A nanobody against the protein component of bacterial ribonuclease P

The target is the ribonuclease P protein component from Flavobacteriales, possibly one domain of it; in bacteria this small protein partners with an RNA to trim the leading ends of precursor tRNAs. Every structure and every binding outcome described here is computed, and none has been measured.

Target sequence: MTQKKFTYPTSDKLKSKKRIGQLFAEGKAVKSFPLRLIYIPINEEENVHRNFGVSVSKRNFRKAVHRNRVKRLMRECYRLNQHLLETPTNKGYALMMIYQNNELPEFNALMKATQKLLQKFQIAVSENPIPS

The binder is a nanobody of 121 residues, numbered sequentially along the chain.

Starting design: QVQLVESGGGLVQPGGSLRLSCAASGITFDFYTVGWYRQAPGKQRELVARSITDVITRYADSVKGRFTISRDNDKSTVYLQMNSLKPEDTAVYYCNIKGVDIRRPRLINSWGQGTQVTVSS

This is the structural model for those sequences.
């Protein structure tokens, strides 16, 4: 049985220092406690559909092992729920998901927060949502 | 495992209407993407309509204004109202759901068996 892949390809990873700087300086935001998502449009010339990254601050977690554990959970939640994103034609976004709590998350709660966060993002970038 | 049962297909004359239903068992539709796809003989399966959670709906250009997707999350059922049907709408119509079973976090990507829609004089 071929399993549907919800992969996190290297081309989708948010690695550019310049783009990360722009996200924090100019990005718009949506929130779903304990998560915040900041986003900016990607230049059409870059031929990139989506860049995604996660951030967990040293202020909230001093130990790297804890920060990396939270980051891994955040990436997994994104990977499983990226099907909620419908990208407009010729538009891409750089996204940074930020964990804004100092306690390790319960996975199901993080999953629900991720789902709500991505729904809010999709609404925010969809200029004319159609009522259900 | 999630099971999907489509119904409502049949033979109809051009200009007619049909309403397809797809009932899902074993899940609720919160934060699921649900949709209808179709496949004509010898062609690839193509998107007809997609509902992303309760908030966002997308349609193929060929069906805009004629087809309407809706969902009843309490009954775990998705519908496709098909009006002003044309011969080129003839296909097997499949429902699809995609999402995460949060109680046992895993990806669900399930398809129904399909229901035939035939538009002919």
């Amino acid at each position: 049985m071929t399993q549907k892949k919800f992969t996190y390809p290297t081309s989708d990873k948010l690695k550019s220092k310049k783009r990360i700087g722009q996200l924090f300086a100019e990005g718009k935001a949506v929130k779903s406690f304990p998560l915040r998502l900041i986003y900016i449009p990607i230049n059409e010339e870059e031929n990139v559909h989506r860049n995604f990254g996660v951030s967990v601050s040293k202020r909230n977690f001093r130990k790297a092992v804890h920060r990396n554990r939270v980051k891994r959970l955040m990436r997994e939640c994104y990977r499983l729920n990226q099907h909620l994103l419908e990208t407009p034609t010729n538009k891409g976004y750089a996204l940074m998901m930020i964990y804004q709590n100092n306690e390790l998350p319960e996975f199901n709660a993080l999953m629900k927060a991720t789902q709500k966060l991505l729904q809010k993002f999709q609404i925010a970038v969809s200029e004319n949502p159609i009522p259900s | 495992q999630v099971q999907l049962v489509e119904s409502g297909g049949g033979l109809v004359q051009p200009g007619g209407s049909l309403r397809l239903s797809c009932a899902a068992s074993g899940i609720t539709f919160d934060f699921y993407t649900v949709g209808w796809y179709r496949q004509a003989p010898g062609k690839q399966r193509e998107l007809v309509a997609r509902s992303i959670t309760d908030v966002i709906t997308r349609y193929a250009d060929s069906v805009k204004g004629r087809f309407t997707i809706s969902r009843d999350n309490d009954k775990s059922t998705v519908y496709l109202q098909m009006n002003s049907l044309k011969p080129e709408d003839t296909a097997v119509y499949y429902c699809n759901i995609k999402g995460v079973d949060i109680r046992r976090p895993r990806l669900i990507n399930s398809w129904g068996q399909g229901t035939q829609v035939t538009v002919s004089s």

In its predicted pose, the starting design lies mainly against target helices, with nearby loops at the edge. From CDR1, F31 rests on Q115, K116 and Q119 of the target, and T33 hydrogen-bonds to H83. In CDR2, R50 forms a salt bridge with E86, T53 hydrogen-bonds to Q119, and V55 and I56 cover Q119, Q122 and I123. CDR3 brings K98 to H83, V100 to L80 and M111, I102 to N108, M111 and K112, and P105 to F107. Each candidate below is compared with the incumbent, the best design so far.

The first candidate carries F31→M in CDR1. It comes out behind in the prediction, so the starting design stays the incumbent. F31 spans target residues Q115, K116 and Q119, whereas M31 keeps only Q115. Methionine is also hydrophobic, but it lacks the flat aromatic ring, which probably covers this stretch of helix better.

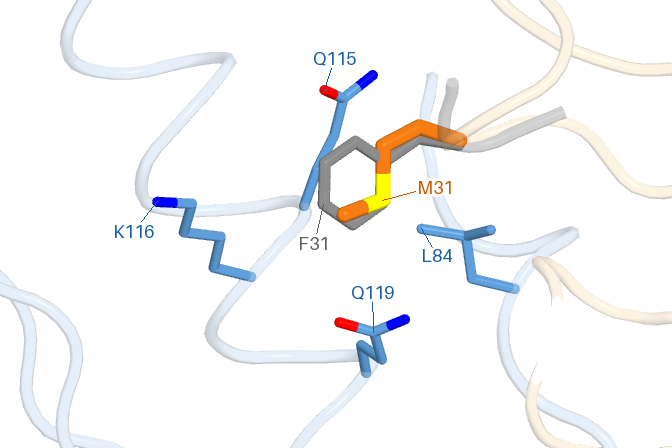
F31→M in close-up, with the old side chain in gray, the new one in orange and target residues L84, Q115, K116 and Q119 in blue. Each close-up shows one of several predicted models, with close polar atoms joined by dashes; the text counts only contacts that most of the models share.

Next comes T53→S in CDR2, and this candidate is predicted to come out ahead; it becomes the incumbent. T53 already hydrogen-bonds to the target's Q119. S53 keeps that bond and adds one from its own backbone, while neighboring V55 now also reaches Q122. Serine has the same hydroxyl without threonine's methyl group, and the smaller side chain may let the loop sit closer to Q119.

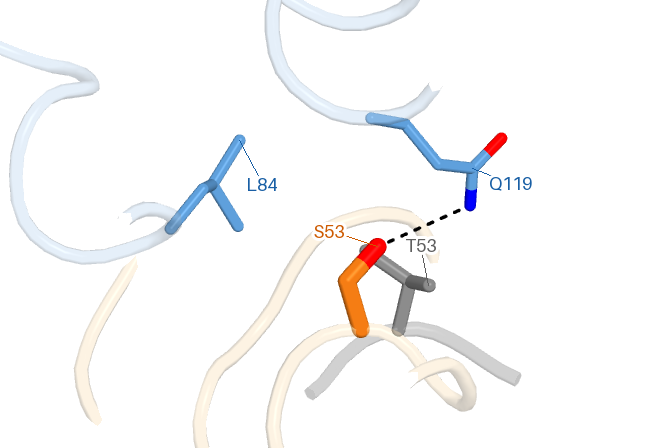
T53→S in close-up, with target residues L84 and Q119.

T33→R, in CDR1, puts a long positive side chain where a small polar one was. The prediction places it far behind, and the incumbent stands. The contacts do not explain this. T33 hydrogen-bonds to H83, both side chain and backbone; R33 still bonds to the backbone of H83, adds the backbone of L85 and forms a salt bridge with E86. The only listed loss is V55's contact with Q122. The much larger, charged side chain may carry a cost that a contact list does not show.

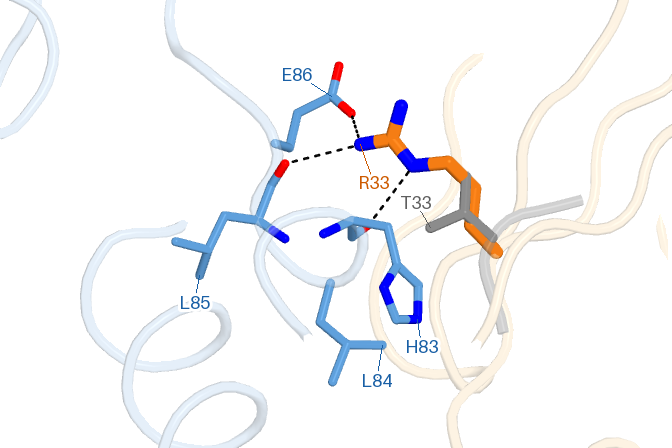
T33→R in close-up, with target residues H83, L84, L85 and E86.

In CDR2, V55→K is tried on the same incumbent. It finishes behind in the prediction and is not kept. V55 touches Q119, Q122 and I123 on the target and pairs backbone to backbone with I130. K55 holds on to I123 alone, though I56 picks up a contact there too. A charged lysine is probably a poor partner for a hydrophobic isoleucine.

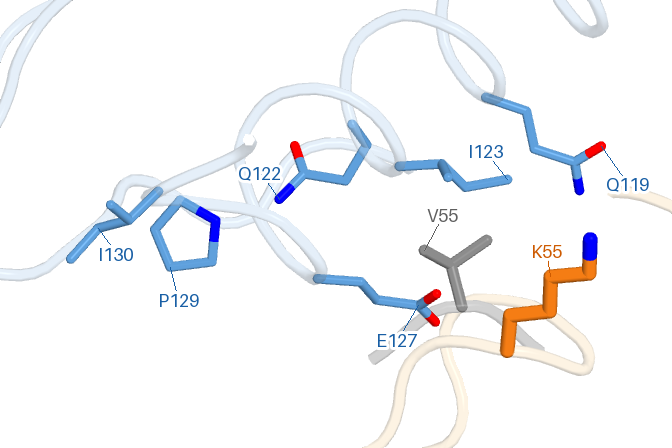
V55→K in close-up, with target residues Q119, Q122, I123, E127, P129 and I130.

Another candidate pairs two CDR2 mutations, S53→D/V55→L. It falls far behind in the prediction, and the incumbent remains. The model settles on no reliable placement for this binder, so there are no new contacts to compare with S53's hydrogen bonds to Q119 or V55's hydrophobic contacts. Aspartate brings a negative charge and leucine a larger side chain, but with both changed at once, neither can be singled out.

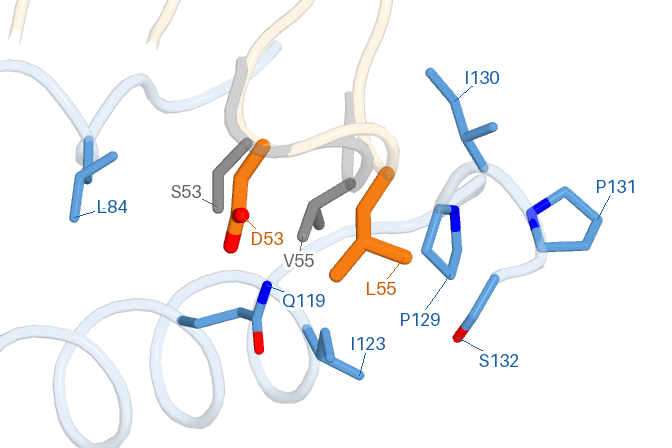
S53→D/V55→L in close-up, the variant laid onto the earlier design's pose, with target residues L84, Q119, I123, P129, I130, P131 and S132.

Two CDR3 mutations follow together, V100→A/P105→R. This candidate comes out ahead in the prediction and is the new incumbent. V100 touches L80 and M111 of the target; the smaller A100 keeps only L80. At the other position, R105 stays against F107, as P105 did. The listed contacts therefore shrink slightly, and they do not account for the gain. Nor does this pair show which mutation matters.

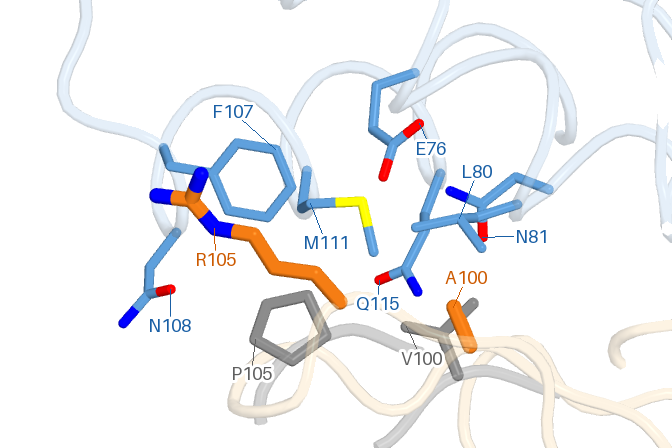
V100→A/P105→R in close-up, with target residues E76, L80, N81, F107, N108, M111 and Q115.

V55→K returns, now on the new incumbent. Once more it trails in the prediction, and the incumbent is unchanged. This time K55 touches I123 and I130 and pairs with the backbone of I130, but it gives up Q119. Around it, S53 loses its backbone hydrogen bond to Q119 and R58 its contact with E86, while I56 gains I123 and T57 gains P131. The same result on two backgrounds strengthens the inference that a positive charge suits this largely hydrophobic spot poorly.

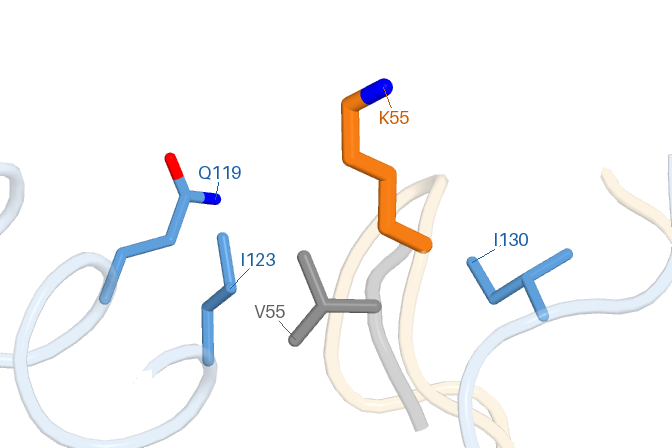
V55→K on the later incumbent, in close-up, with target residues Q119, I123 and I130.

With R106→T, a long charged CDR3 residue becomes a short polar one. The prediction puts this candidate level with the incumbent, which is retained. Both R106 and T106 make only marginal contact with the target's L80, so there is little here to win or lose.

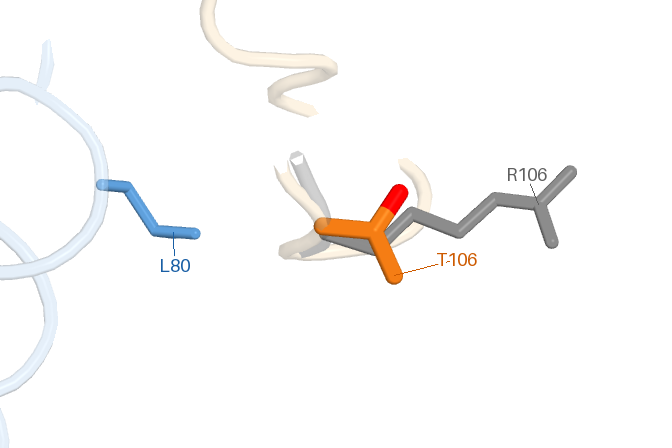
R106→T in close-up, with target residue L80.

Y32→I, in CDR1, swaps an aromatic residue for a smaller aliphatic one. It comes out ahead in the prediction and takes over as the incumbent. Y32 only grazes H83 on the target, and I32 only grazes H83 and L84. Elsewhere, L107 gains a contact with L80, while R50 loses its salt bridge with E86. The added hydrophobic contact may help, but these changes explain the gain only in part.

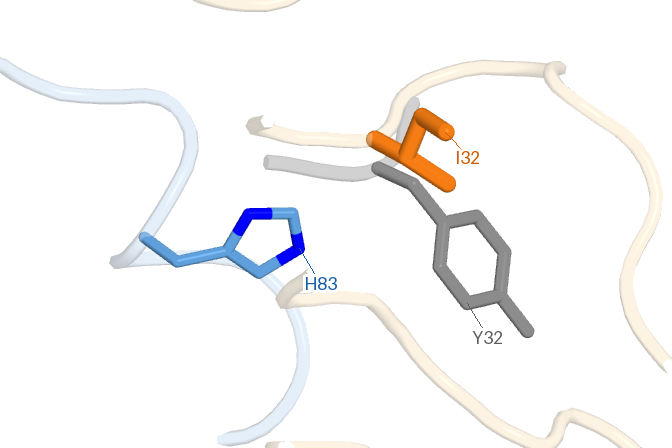
Y32→I in close-up, with target residue H83.

I56→K, back in CDR2, is predicted to come out behind, leaving the incumbent in place. I56 sits against the target's Q122; K56 turns to E86 instead, and R50 regains its salt bridge with that same residue. Extra positive charge near a glutamate sounds attractive, yet here it does not seem to make up for the lost hydrophobic side chain.

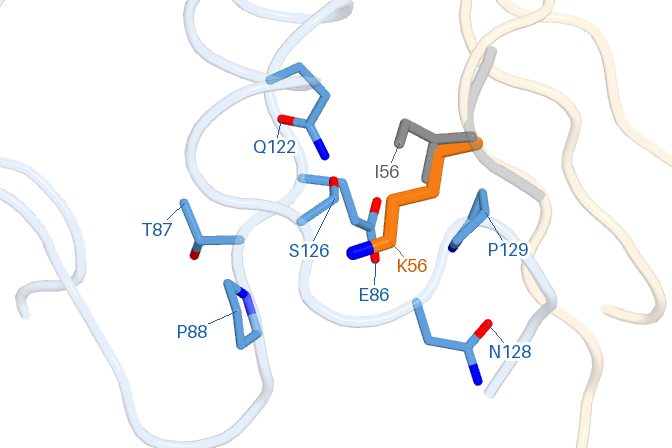
I56→K in close-up, with target residues E86, T87, P88, Q122, S126, N128 and P129.

A gentler change at the same position arrives with one in CDR3: I56→V/G99→V. The outcome is level in the prediction, and the incumbent is kept. V56 holds Q122 and adds S126, while residue 99 makes only marginal contact with the target before and after. R50 recovers its salt bridge with E86, and L107 trades L80 for H83. Valine is still hydrophobic, which may be why position 56 accepts it, though the pairing could hide opposing effects.

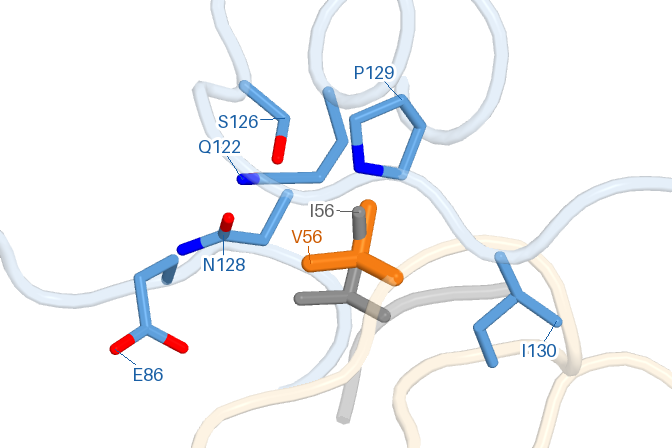
I56→V, from the I56→V/G99→V candidate, in close-up, with target residues E86, Q122, S126, N128, P129 and I130.

G99→S then changes that CDR3 position alone. This candidate, too, is level with the incumbent in the prediction and is not carried forward. G99 skims L80 and H83 on the target, and S99 skims H83 only. S53 loses its backbone hydrogen bond to Q119 and L107 its contact with L80, yet neither loss shows up in the ranking.

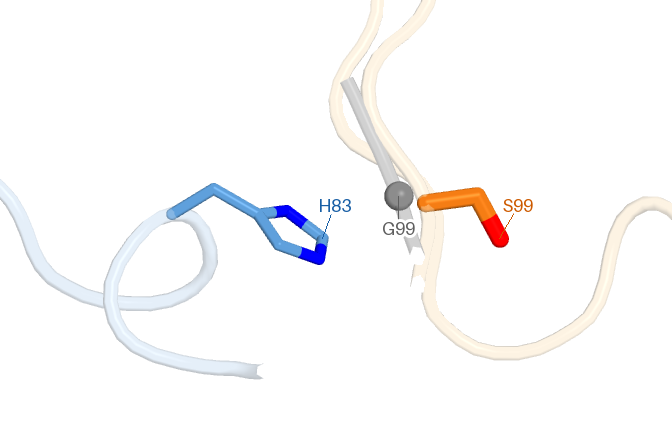
G99→S in close-up, with target residue H83.

S53→G/R105→L changes CDR2 and CDR3 together. It comes out behind in the prediction, so the incumbent holds. G53 has no side chain to hydrogen-bond with the target's Q119 and keeps only the backbone bond. L105 stays on F107 and adds a backbone hydrogen bond to R79, while I102 loses N108. The missing serine hydroxyl and the missing arginine charge are both plausible causes, and this candidate cannot separate them.

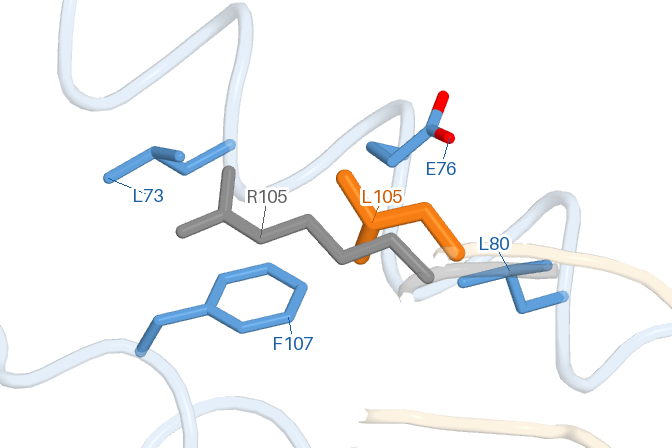
R105→L, from the S53→G/R105→L candidate, in close-up, with target residues L73, E76, L80 and F107.

Two further CDR3 mutations are combined in K98→Y/L107→V. The prediction ranks the candidate behind, and the incumbent stays. Y98 still sits against the target's H83, as K98 does, but V107 merely grazes L80, where L107 makes fuller contact. The whole pose also shifts: T33 loses its hydrogen bond to the backbone of H83 and F31 loses L84, while R50 regains E86, V55 gains Q122 and I56 gains T87. Valine's shorter side chain may explain the weaker hold on L80, but the overall result belongs to the pair.

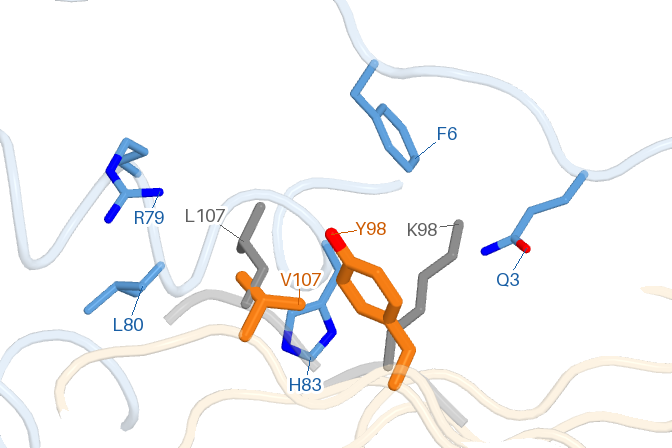
K98→Y/L107→V in close-up, with target residues Q3, F6, R79, L80 and H83.

N109→D adds a negative charge late in CDR3. The candidate ranks level with the incumbent in the prediction and does not replace it. Neither N109 nor D109 holds a lasting contact with the target, which fits the lack of effect.

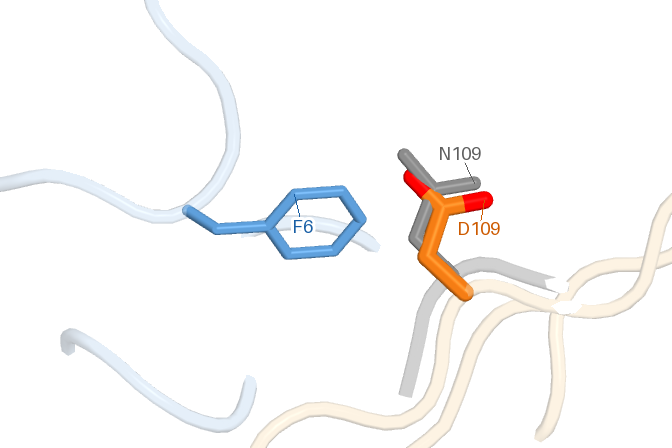
N109→D in close-up, with target residue F6.

R105→G strips the side chain from that CDR3 position. It comes out behind in the prediction, and the incumbent is kept. R105 lies against the target's F107; G105 loses that contact and only brushes E76 and L80. With no side chain, glycine probably has too little to offer here.

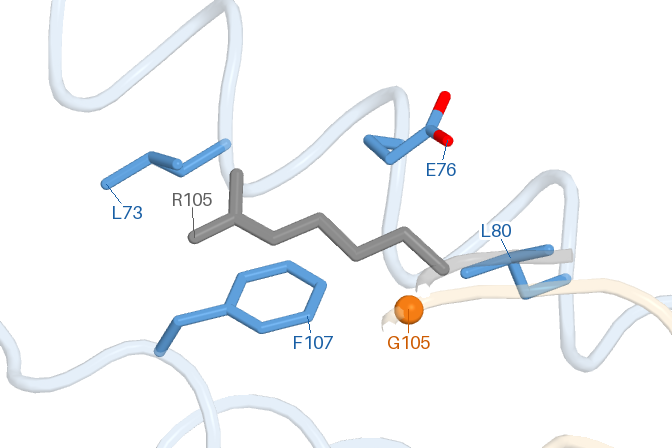
R105→G in close-up, with target residues L73, E76, L80 and F107.

R105→Y tries an aromatic residue at the same place. This candidate also lands behind in the prediction, with no change of incumbent. Y105 still rests against the target's F107, so the contacts do not explain the result. Tyrosine does lack arginine's positive charge, which may be part of what this position needs.

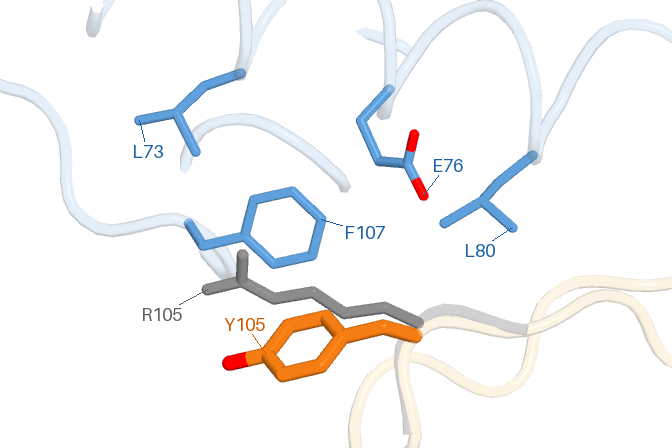
R105→Y in close-up, with target residues L73, E76, L80 and F107.

F31→W exchanges one CDR1 aromatic for a larger one. In the prediction it draws level with the incumbent, which therefore stays. F31 touches L84, Q115, K116 and Q119 on the target; W31 gives up L84 but adds a hydrogen bond to Q115. Elsewhere, R105 gains a backbone hydrogen bond to R79, S53 loses its backbone bond to Q119, and I102 loses N108. Keeping an aromatic ring probably preserves most of what F31 provides.

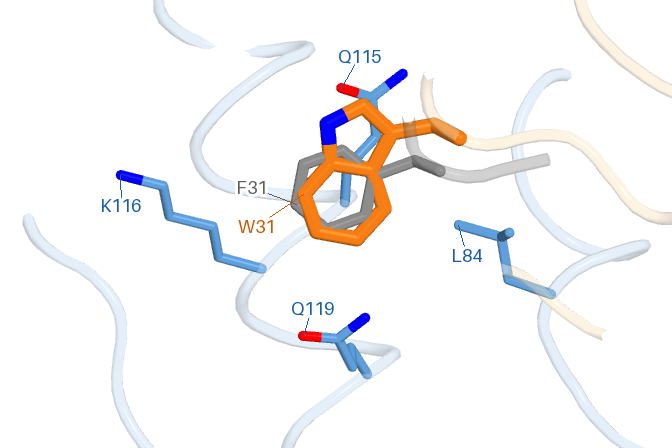
F31→W in close-up, with target residues L84, Q115, K116 and Q119.

The best design overall is therefore the one that entered with Y32→I. It carries Y32→I, T53→S, V100→A and P105→R, and is predicted to come out far ahead of the starting design, with a confidently modelled interface.

Final design: QVQLVESGGGLVQPGGSLRLSCAASGITFDFITVGWYRQAPGKQRELVARSISDVITRYADSVKGRFTISRDNDKSTVYLQMNSLKPEDTAVYYCNIKGADIRRRRLINSWGQGTQVTVSS

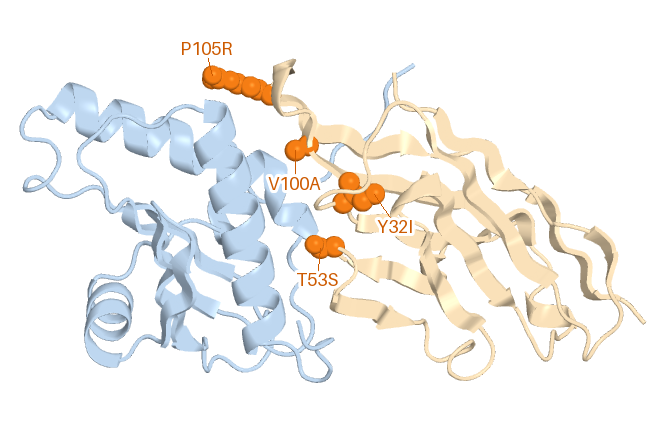
The whole final complex, with the target in pale blue, the binder in pale orange and the side chains that differ from the start as orange spheres.

What the predictions favor on this target is a mostly hydrophobic surface with a few well-placed polar groups. Position 31 wants an aromatic ring against Q115, K116 and Q119: phenylalanine and tryptophan rank level, and methionine trails. Position 33 favors a small threonine that hydrogen-bonds to H83, and arginine there is strongly disfavored. At position 32, isoleucine is preferred to tyrosine, for reasons the contacts only partly show.

In CDR2, serine at 53 suits Q119 better than threonine; aspartate and glycine appear only in losing pairs, so the case against them is weaker. Position 55 favors valine beside Q119 and I123, and lysine fails there twice; leucine is untested alone. Position 56 also wants a hydrophobic side chain near Q122. Lysine is disfavored, while valine seems tolerated, judging from a paired candidate.

In CDR3, arginine at 105, against F107, is preferred to glycine and tyrosine, and probably to leucine, which was tried only in a pair. Its advantage over proline arrived together with alanine at 100, so neither can claim that gain alone. K98 on H83 and L107 on L80 look worth keeping, though the evidence is again a single pair. Positions 99, 106 and 109 touch the target little or not at all, and the changes tried there leave the ranking level, so they offer room for other needs. The main things to avoid are lysine at the hydrophobic CDR2 positions and a large charged side chain at 33, even when it promises new contacts with E86.